# Substitutions in a nanobody against coenzyme F420:L-glutamate ligase

A glutamate stood out on this face of coenzyme F420:L-glutamate ligase, presenting its negative charge where a short loop ran into a helix rich in hydrophobic side chains. The binder was a nanobody of 126 residues. All structures and all effects of sequence changes were computed rather than measured.

Target sequence: MDALEAIAKRKSVRDYKKDQISDKAVAAIIAAGQNAPSAGPYHITVVQNRELLQHISNLALEAMKNSGNEFLMSRAALPGYEPLYGAPTLFLLSAPEGPYSLATTSCAATSMTIAATALGLGSCYLITPKLAFAADKGLTARAGIPEGYEIMCAVAVGYKAGDKFAVERIKKDNVNYVK

Starting nanobody: QVQLQESGGGLVQPGGSLRLSCAASGFTFSKYSMYWVRQAPEKGLEWVSTISKKPSITYYKDSVKGRFTVSRDNAKNTLYLQMNSLKPEDAAQYYCAKLKENDPYRLKLTDKNIYRGQGTQVTVSS

Modelled complex:
């Protein structure tokens, strides 16, 4: 798939089949993340263990319901909502605390979503898994996240099942020129 | 300047009821979601309840659902918390709060991101 075509087609998928993606696809998505611009150290954890995915999802959902944040709480109240959308693969991006850690990991995550699209897969950039790791301190070690690192963001990846929780893309009017 | 003044706290037996009020001024009250938070001794701030601006949608921490009711009167610039079936674990200083900025991705309420009043003490003892 042409790079501009993949970028244009990329959209958040929030409804996944249970079928696991191939090891070849996982490797390609990791490589896309590793090739992104970086302003510091970070770590990629690949979670495909179904029980751990469900645990992360349950903890994140509970934290959203009790967050006091209107956006998170309203999202958690949607019928059938779960934070990982049933995705069979979750890439966790972690880094030490620092001024560029979220920017660095988000650049990697964005490249990973484009690679997933180019491979014919769905993906979704997520911040909500961070809530699960805040709720269960042992989860960091269980996920193999290096000491001194914290979760910054994540990418869910899988085969698209349908259009649940799909958001219509709106043309933005946020560009000016200085010629 | 944002001003919030809580009242209605007191001593109550387990299973009892209290109604908290919060008088708001210095901002257009009807245009903002409002929050109740609480703090027990040696603990951080804990979110209790939220009420949205329009339409007023209410949200509750799981441990208070069915027992607490948040409401607002926009004509009087007043926020309320009706607390029923009070338990010892509900004892705390209660604050009404307004966000300093509307950030839909804020994961945590802290003193850095809210305006709050002086609070009102709720004590639950047998």
């Amino acid at each position: 798939m042409d790079a501009l075509e993949a970028i244009a087609k990329r959209k958040s998928v929030r409804d996944y089949k249970k079928d696991q993606i191939s090891d070849k696809a996982v490797a390609a998505i990791i490589a896309a993340g590793q090739n992104a611009p970086s302003a510091g150290p970070y770590h990629i954890t690949v979670v495909q263990n179904r029980e751990l995915l469900q645990h992360i999802s349950n903890l994140a959902l509970e934290a959203m319901k009790n967050s006091g944040n209107e956006f998170l709480m309203s999202r958690a109240a949607l019928p059938g909502y779960e934070p990982l959308y049933g995705a069979p693969t979750l890439f966790l991006l972690s880094a030490p605390e620092g001024p560029y850690s979220l920017a660095t990991t988000s650049c990697a995550a964005t490249s990973m979503t484009i690679a997933a699209t180019a491979l014919g897969l769905g993906s979704c950039y997520l911040i909500t898994p961070k809530l699960a790791f805040a709720a269960d301190k042992g989860l960091t070690a269980r996920a193999g996240i290096p000491e001194g690192y914290e979760i910054m963001c994540a990418v869910a990846v899988g085969y698209k099942a349908g259009d649940k929780f799909a958001v219509e893309r709106i043309k933005k009017d946020n560009v000016n020129y200085v010629k | 300047q944002v001003q919030l003044q809580e009242s209605g706290g007191g001593l109550v037996q387990p299973g009892g009821s209290l109604r908290l009020s919060c008088a708001a001024s210095g901002f257009t009250f009807s245009k903002y979601s409002m929050y109740w938070v609480r703090q027990a001794p040696e603990k951080g701030l804990e979110w209790v309840s939220t009420i949205s601006k329009k339409p007023s949608i209410t949200y509750y921490k799981d441990s208070v659902k069915g027992r607490f009711t948040v409401s607002r009167d926009n004509a009087k610039n007043t926020l309320y918390l009706q607390m029923n079936s009070l338990k010892p674990e509900d004892a705390a200083q209660y604050y009404c709060a307004k966000l300093k900025e509307n950030d839909p991705y804020r994961l945590k309420l802290t003193d850095k991101n809210i305006y709050r009043g002086q609070g009102t003490q709720v004590t639950v003892s047998s």

Numbering runs sequentially along each chain and follows no antibody scheme. At the start, the nanobody's framework W47 lay against target N66, S67, G68 and M73, while its D62 hydrogen-bonded to target N66. CDR1 met target E70, CDR2 covered M73, and CDR3 reached N69, F71 and a helical patch of I127, K130 and L131. Each design was made from, and compared with, the best one so far, called the parent.

## Y59M

Y59, in CDR2, rested against target M73. Here methionine lowered predicted binding, and the complex could not be placed with confidence. Aromatic rings pair well with methionine sulfur, and a flexible chain may have been a poor replacement for that flat surface.

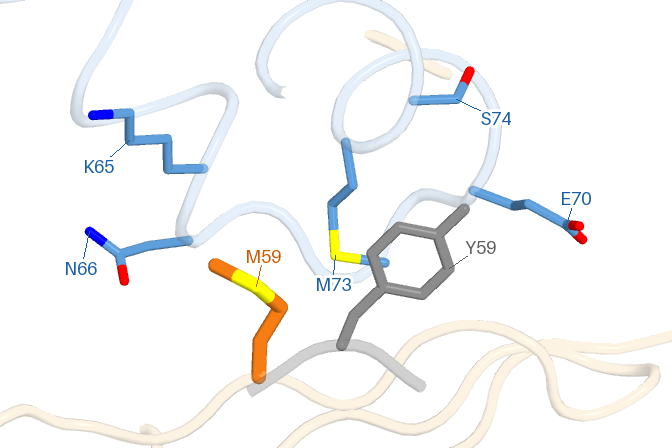
Y59M near target E70, M73 and S74, with the old side chain in gray, the new one in orange and target residues in blue. Here and below, any dashes link polar atoms that lie close in one sampled model; some don't hold up in repeat predictions, and the text doesn't count them.

## Y59L

The same tyrosine over target M73 was changed to leucine. In the model, this appeared to leave the nanobody worse at binding. No dependable pose emerged, but the result suggested that hydrophobicity alone could not stand in for the ring.

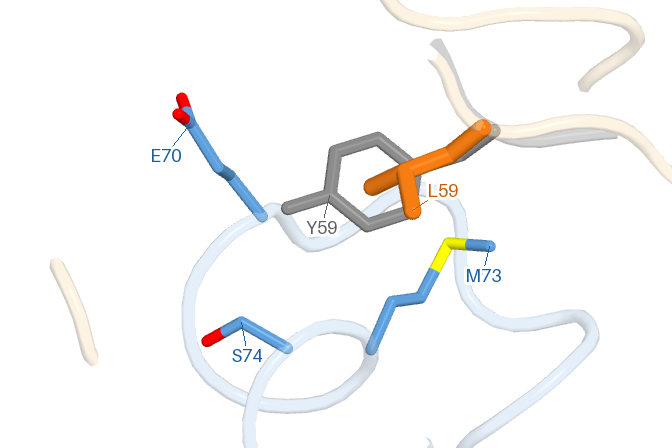
Y59L beside target E70, M73 and S74.

## S33R

S33, in CDR1, hydrogen-bonded to target E70. The arginine variant was compared with the parent, and its predicted binding was worse. A salt bridge was chemically plausible, but the pose was too uncertain to show one. Perhaps the broad guanidinium group did not fit.

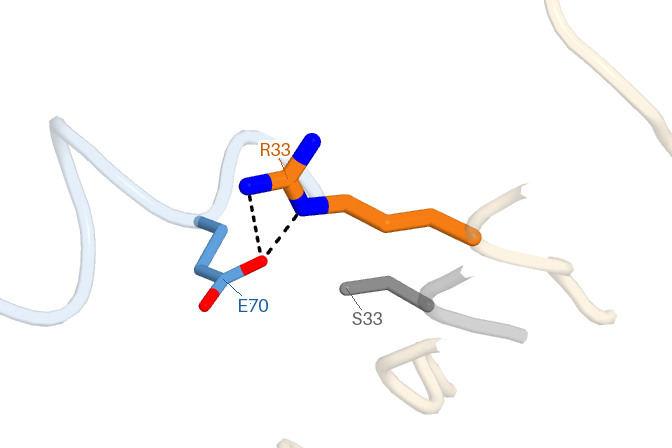
S33R beside target E70.

## K31D, S52L, I57T and R106Q

K31 in CDR1 and I57 in CDR2 had no consistent contact with the target. S52 in CDR2 grazed target E70, and R106 in CDR3 made a backbone hydrogen bond to target N69. I'd call the combination a predicted loss. It removed two positive charges and added a negative one, which may have suited an acidic partner like E70 poorly, but there was no reliable pose and no substitution could be blamed alone.

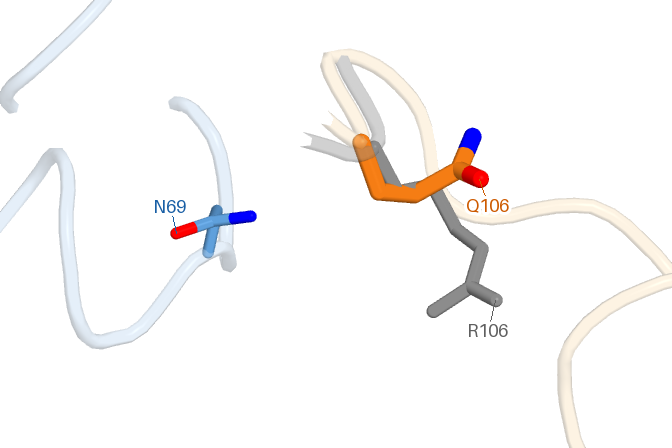
R106Q beside target N69.

## Y35R

Y35, in CDR1, only brushed target G68 and E70. The model indicated that arginine weakened the interface, leaving the new contacts uncertain. The tyrosine's light contacts did little to explain this, although it may have supported the nanobody's own binding surface.

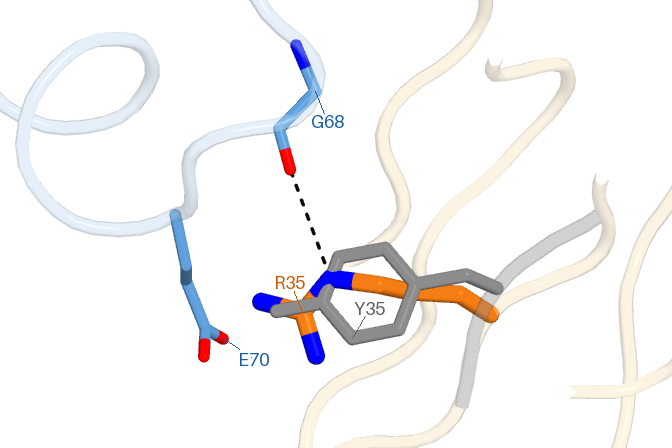
Y35R near target G68 and E70.

## S33D

Aspartate replaced the serine that hydrogen-bonded to target E70. The computed interface was likely worse than the parent's. No convincing arrangement was found, and repulsion between two carboxylates was a natural suspect.

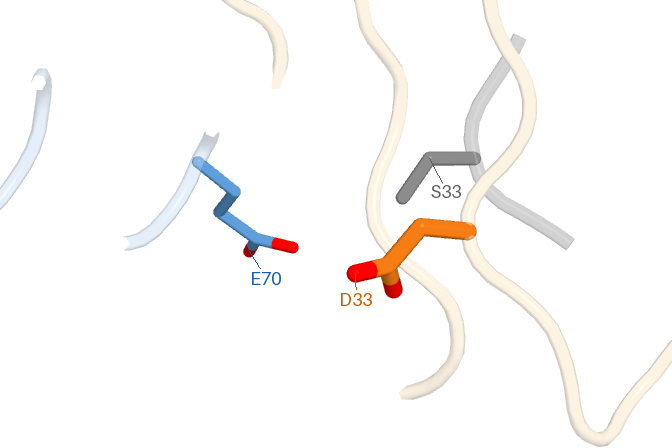
S33D beside target E70.

## S33I

The same serine, partner to target E70, became isoleucine. Here the substitution reduced expected binding and left the pose unsettled. A branched hydrocarbon cannot replace a hydroxyl's hydrogen bond, which probably counted against it beside a charged group.

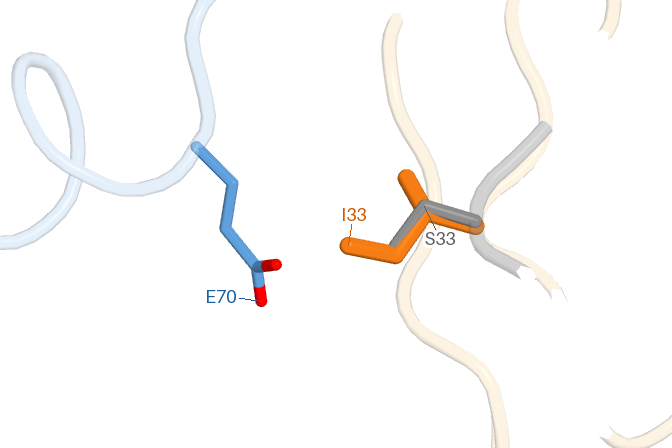
S33I beside target E70.

## S52K

S52, in CDR2, made only glancing contact with target E70. As modelled, lysine appeared to make the nanobody a poorer binder. Its contacts could not be read reliably, but simply adding positive charge near the glutamate seemed insufficient.

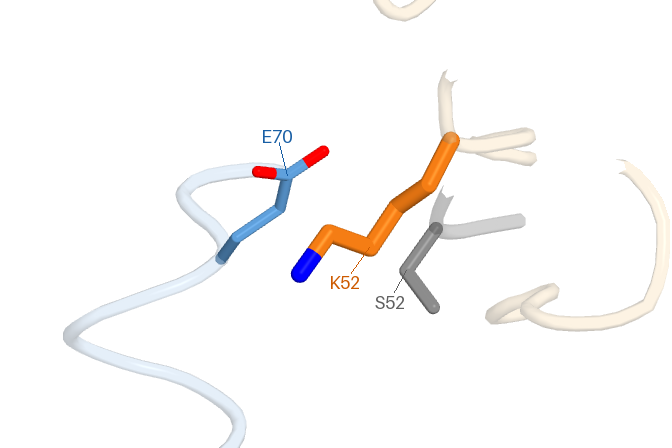
S52K near target E70.

## S33A, T50Y, Y105H and L107F

S33 hydrogen-bonded to target E70, and T50 in CDR2 leaned on target M73. In CDR3, Y105 skimmed target N69, while L107 sat against target I127, K130 and L131. Set against the parent, this design was predicted to bind worse, and it had no trustworthy pose. The lost hydroxyl at 33 or the added bulk at 50 and 107 could have been responsible, but their effects were not separable.

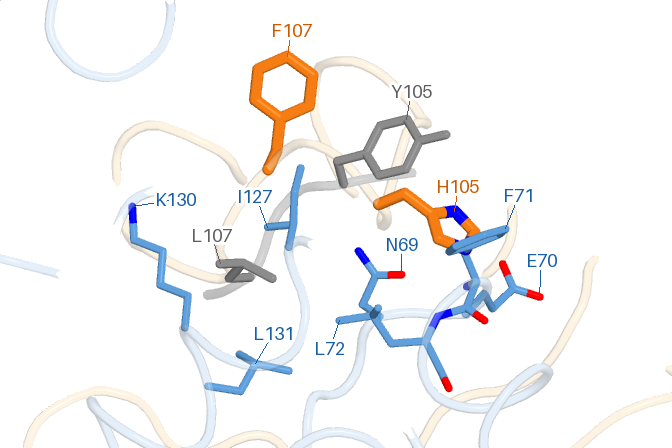
L107F and Y105H overlaid on the parent's pose, near target N69, F71, I127, K130 and L131.

## Y59N

The tyrosine against target M73 became asparagine. I'd count this as a setback for predicted binding. The geometry was uncertain, though a short polar amide would presumably have covered little of the methionine.

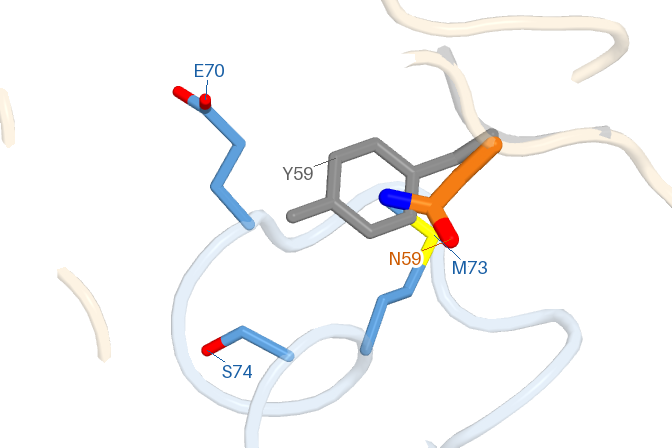
Y59N overlaid on the parent's pose, with target E70, M73 and S74.

## Y59V

Valine took the place of the tyrosine over target M73. According to the model, it weakened the interface, and no clear pose resulted. Methionine, leucine, asparagine and valine had all fallen short, which suggested a need for tyrosine's reach, ring or hydroxyl. The starting nanobody remained the parent.

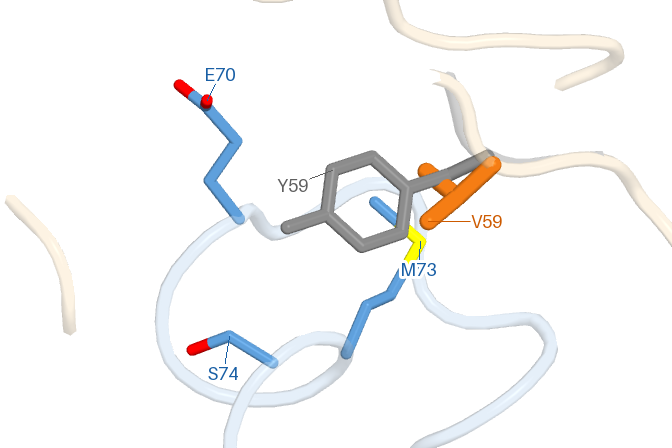
Y59V overlaid on the parent's pose, with target E70, M73 and S74.

## P104K

P104, in CDR3, lay against target F71. With lysine, the computed interface was likely better than the parent's, and P104K was carried forward.

K104 kept the F71 contact and gained a backbone hydrogen bond to target N69, although the nanobody's T50 lost its close contact with target M73. Proline restricts the main chain and has no amide hydrogen, so replacing it may have let the loop settle into a hydrogen-bonding position. Lysine's methylene groups could still offer the phenyl ring a nonpolar surface, and no salt bridge appeared that would implicate its charge.

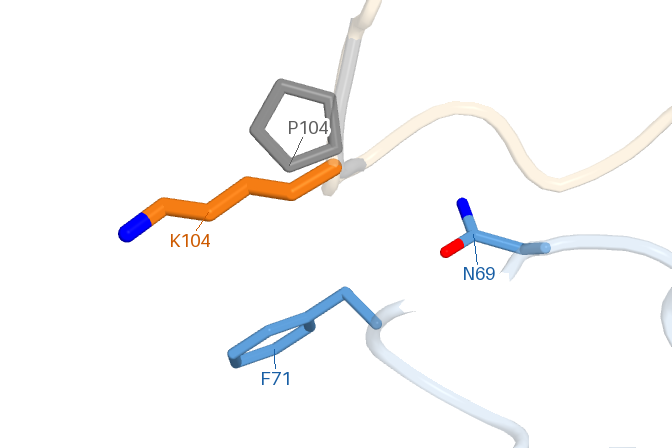
P104K beside target N69 and F71.

## T50N, K104Y, Y105T and L107F

In the new parent, T50 lightly touched target G68 and M73, K104 engaged N69 and F71, Y105 grazed N69, and L107 rested on L131. Here the four substitutions lowered predicted binding sharply and were dropped. Without a credible pose, the cause stayed open, though three changes close together may have disturbed CDR3. Both designs containing L107F had fared worse, but neither isolated it.

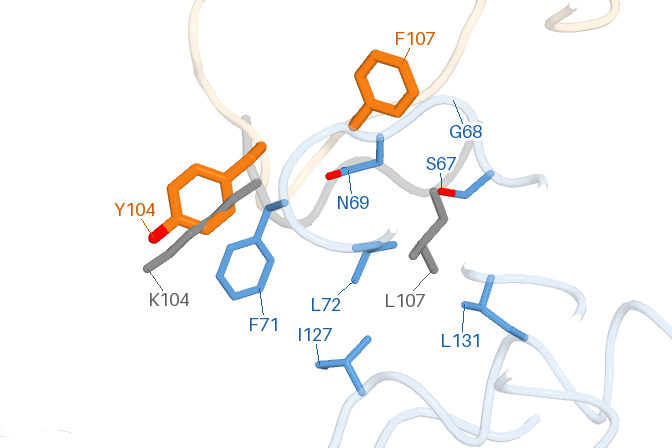
L107F and K104Y overlaid on the parent's pose, near target N69, F71, I127 and L131.

## R106W

R106, in CDR3, held target N69 through a backbone hydrogen bond. In this model, tryptophan appeared to leave the nanobody better at binding, so R106W joined P104K in the parent.

W106 preserved that bond and lay against target G68 and N69. Glycine leaves its main chain accessible, and the broad indole probably benefited from covering this stretch of loop. Elsewhere, the nanobody's T50 gained a hydrogen bond to the backbone of target G68, which may also have contributed.

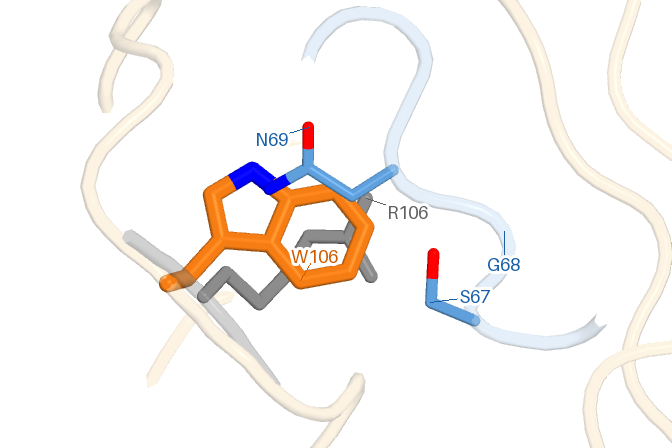
R106W beside target S67, G68 and N69.

## S33K

S33 still hydrogen-bonded to target E70 when it was changed to lysine. I'd call this neutral for predicted binding, and the parent kept its serine.

K33 formed a salt bridge with E70, and the nanobody's Y59 gained a hydrogen bond to the same glutamate, while its T50 lost packing against it. These changes may have roughly cancelled. An exposed salt bridge also often yields little, because both charges must shed water to meet.

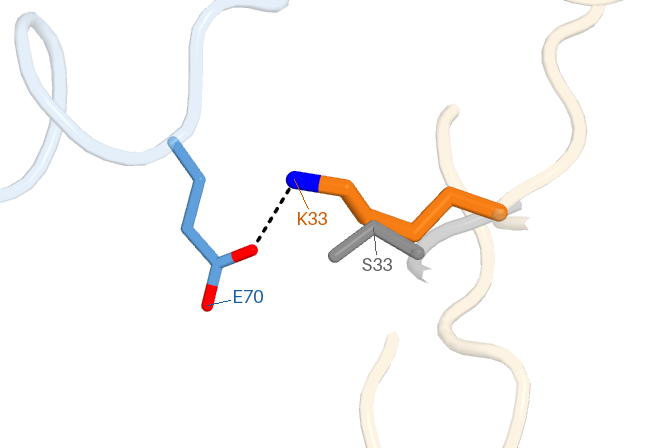
S33K beside target E70.

## Y32H, S33K, S52L and D103S

Y32 in CDR1 and D103 in CDR3 had no persistent target contacts, whereas S33 hydrogen-bonded to target E70 and S52 just reached it. The model indicated that this combination strengthened the interface, and all four substitutions were kept.

K33 formed a salt bridge with E70 and lay along its side chain. L52 also pressed against that glutamate, while T50 again lost its packing there. H32 and S103 made no steady contact with the target. Leucine may have sheltered the ion pair and made it more valuable, but indirect effects from positions 32 and 103 were also possible. S33K alone had been neutral and S52L had appeared in a losing combination, so the gain could be assigned only to the set.

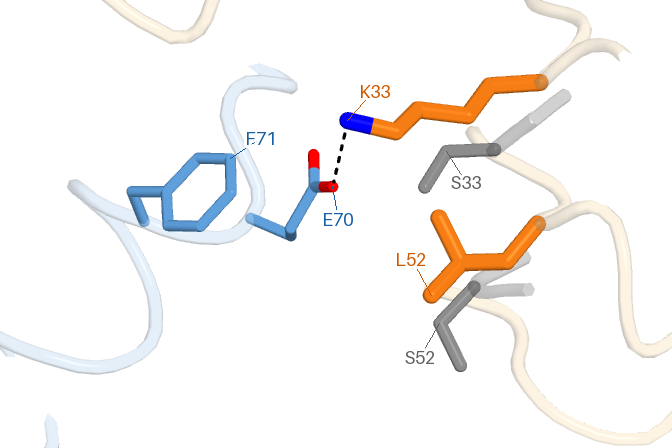
S33K and S52L beside target E70 and F71.

## The resulting nanobody

The best design carried Y32H, S33K, S52L, D103S, P104K and R106W. Its predicted binding was far better than that of the starting nanobody, although the modelled interface was only moderately confident.

Final sequence: QVQLQESGGGLVQPGGSLRLSCAASGFTFSKHKMYWVRQAPEKGLEWVSTILKKPSITYYKDSVKGRFTVSRDNAKNTLYLQMNSLKPEDAAQYYCAKLKENSKYWLKLTDKNIYRGQGTQVTVSS

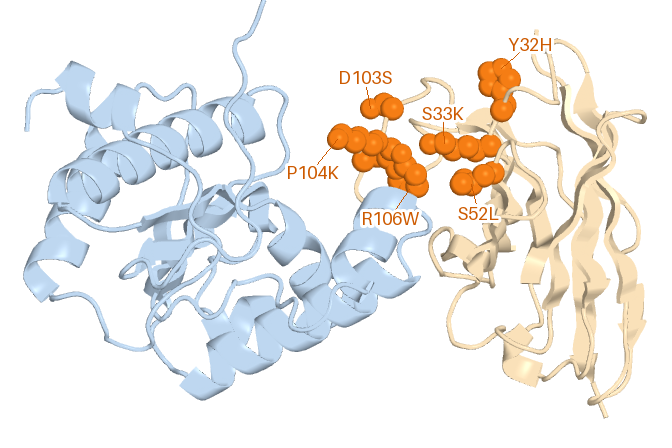
The whole final complex, with the target in pale blue, the nanobody in pale orange and side chains that differ from the start as orange spheres.

## What this target wants from a binder

The predictions favored a binder that enclosed the target segment from N66 to M73. In CDR3, that meant lysine in place of proline at 104, lying against target F71, and a broad tryptophan at 106 over target G68 and N69, with both making backbone hydrogen bonds to N69. Around target E70, the favored design combined a lysine at 33 for charge pairing with a leucine at 52 for packing, accompanied by H32 and S103. At 59, tyrosine spanned target E70 and M73 and was preferred to every replacement tried.

The rest of the interface came from retained residues that were never varied alone. Aromatic W47 covered the target's loop and M73, the small polar T50 bonded to the target's G68 backbone, and aliphatic L107 met target I127, K130 and L131. Binder D62 hydrogen-bonded to target N66, despite lying near the like charge of target E62.

In the starting background, the predictions disfavored methionine, leucine, asparagine or valine at 59, arginine, aspartate or isoleucine at 33, arginine at 35 and lysine at 52. Designs that changed 50, 105 and 107 together also fared poorly. Positive charge placed near target E70 never improved predicted binding by itself, and was favored only in a design that also added packing around that glutamate.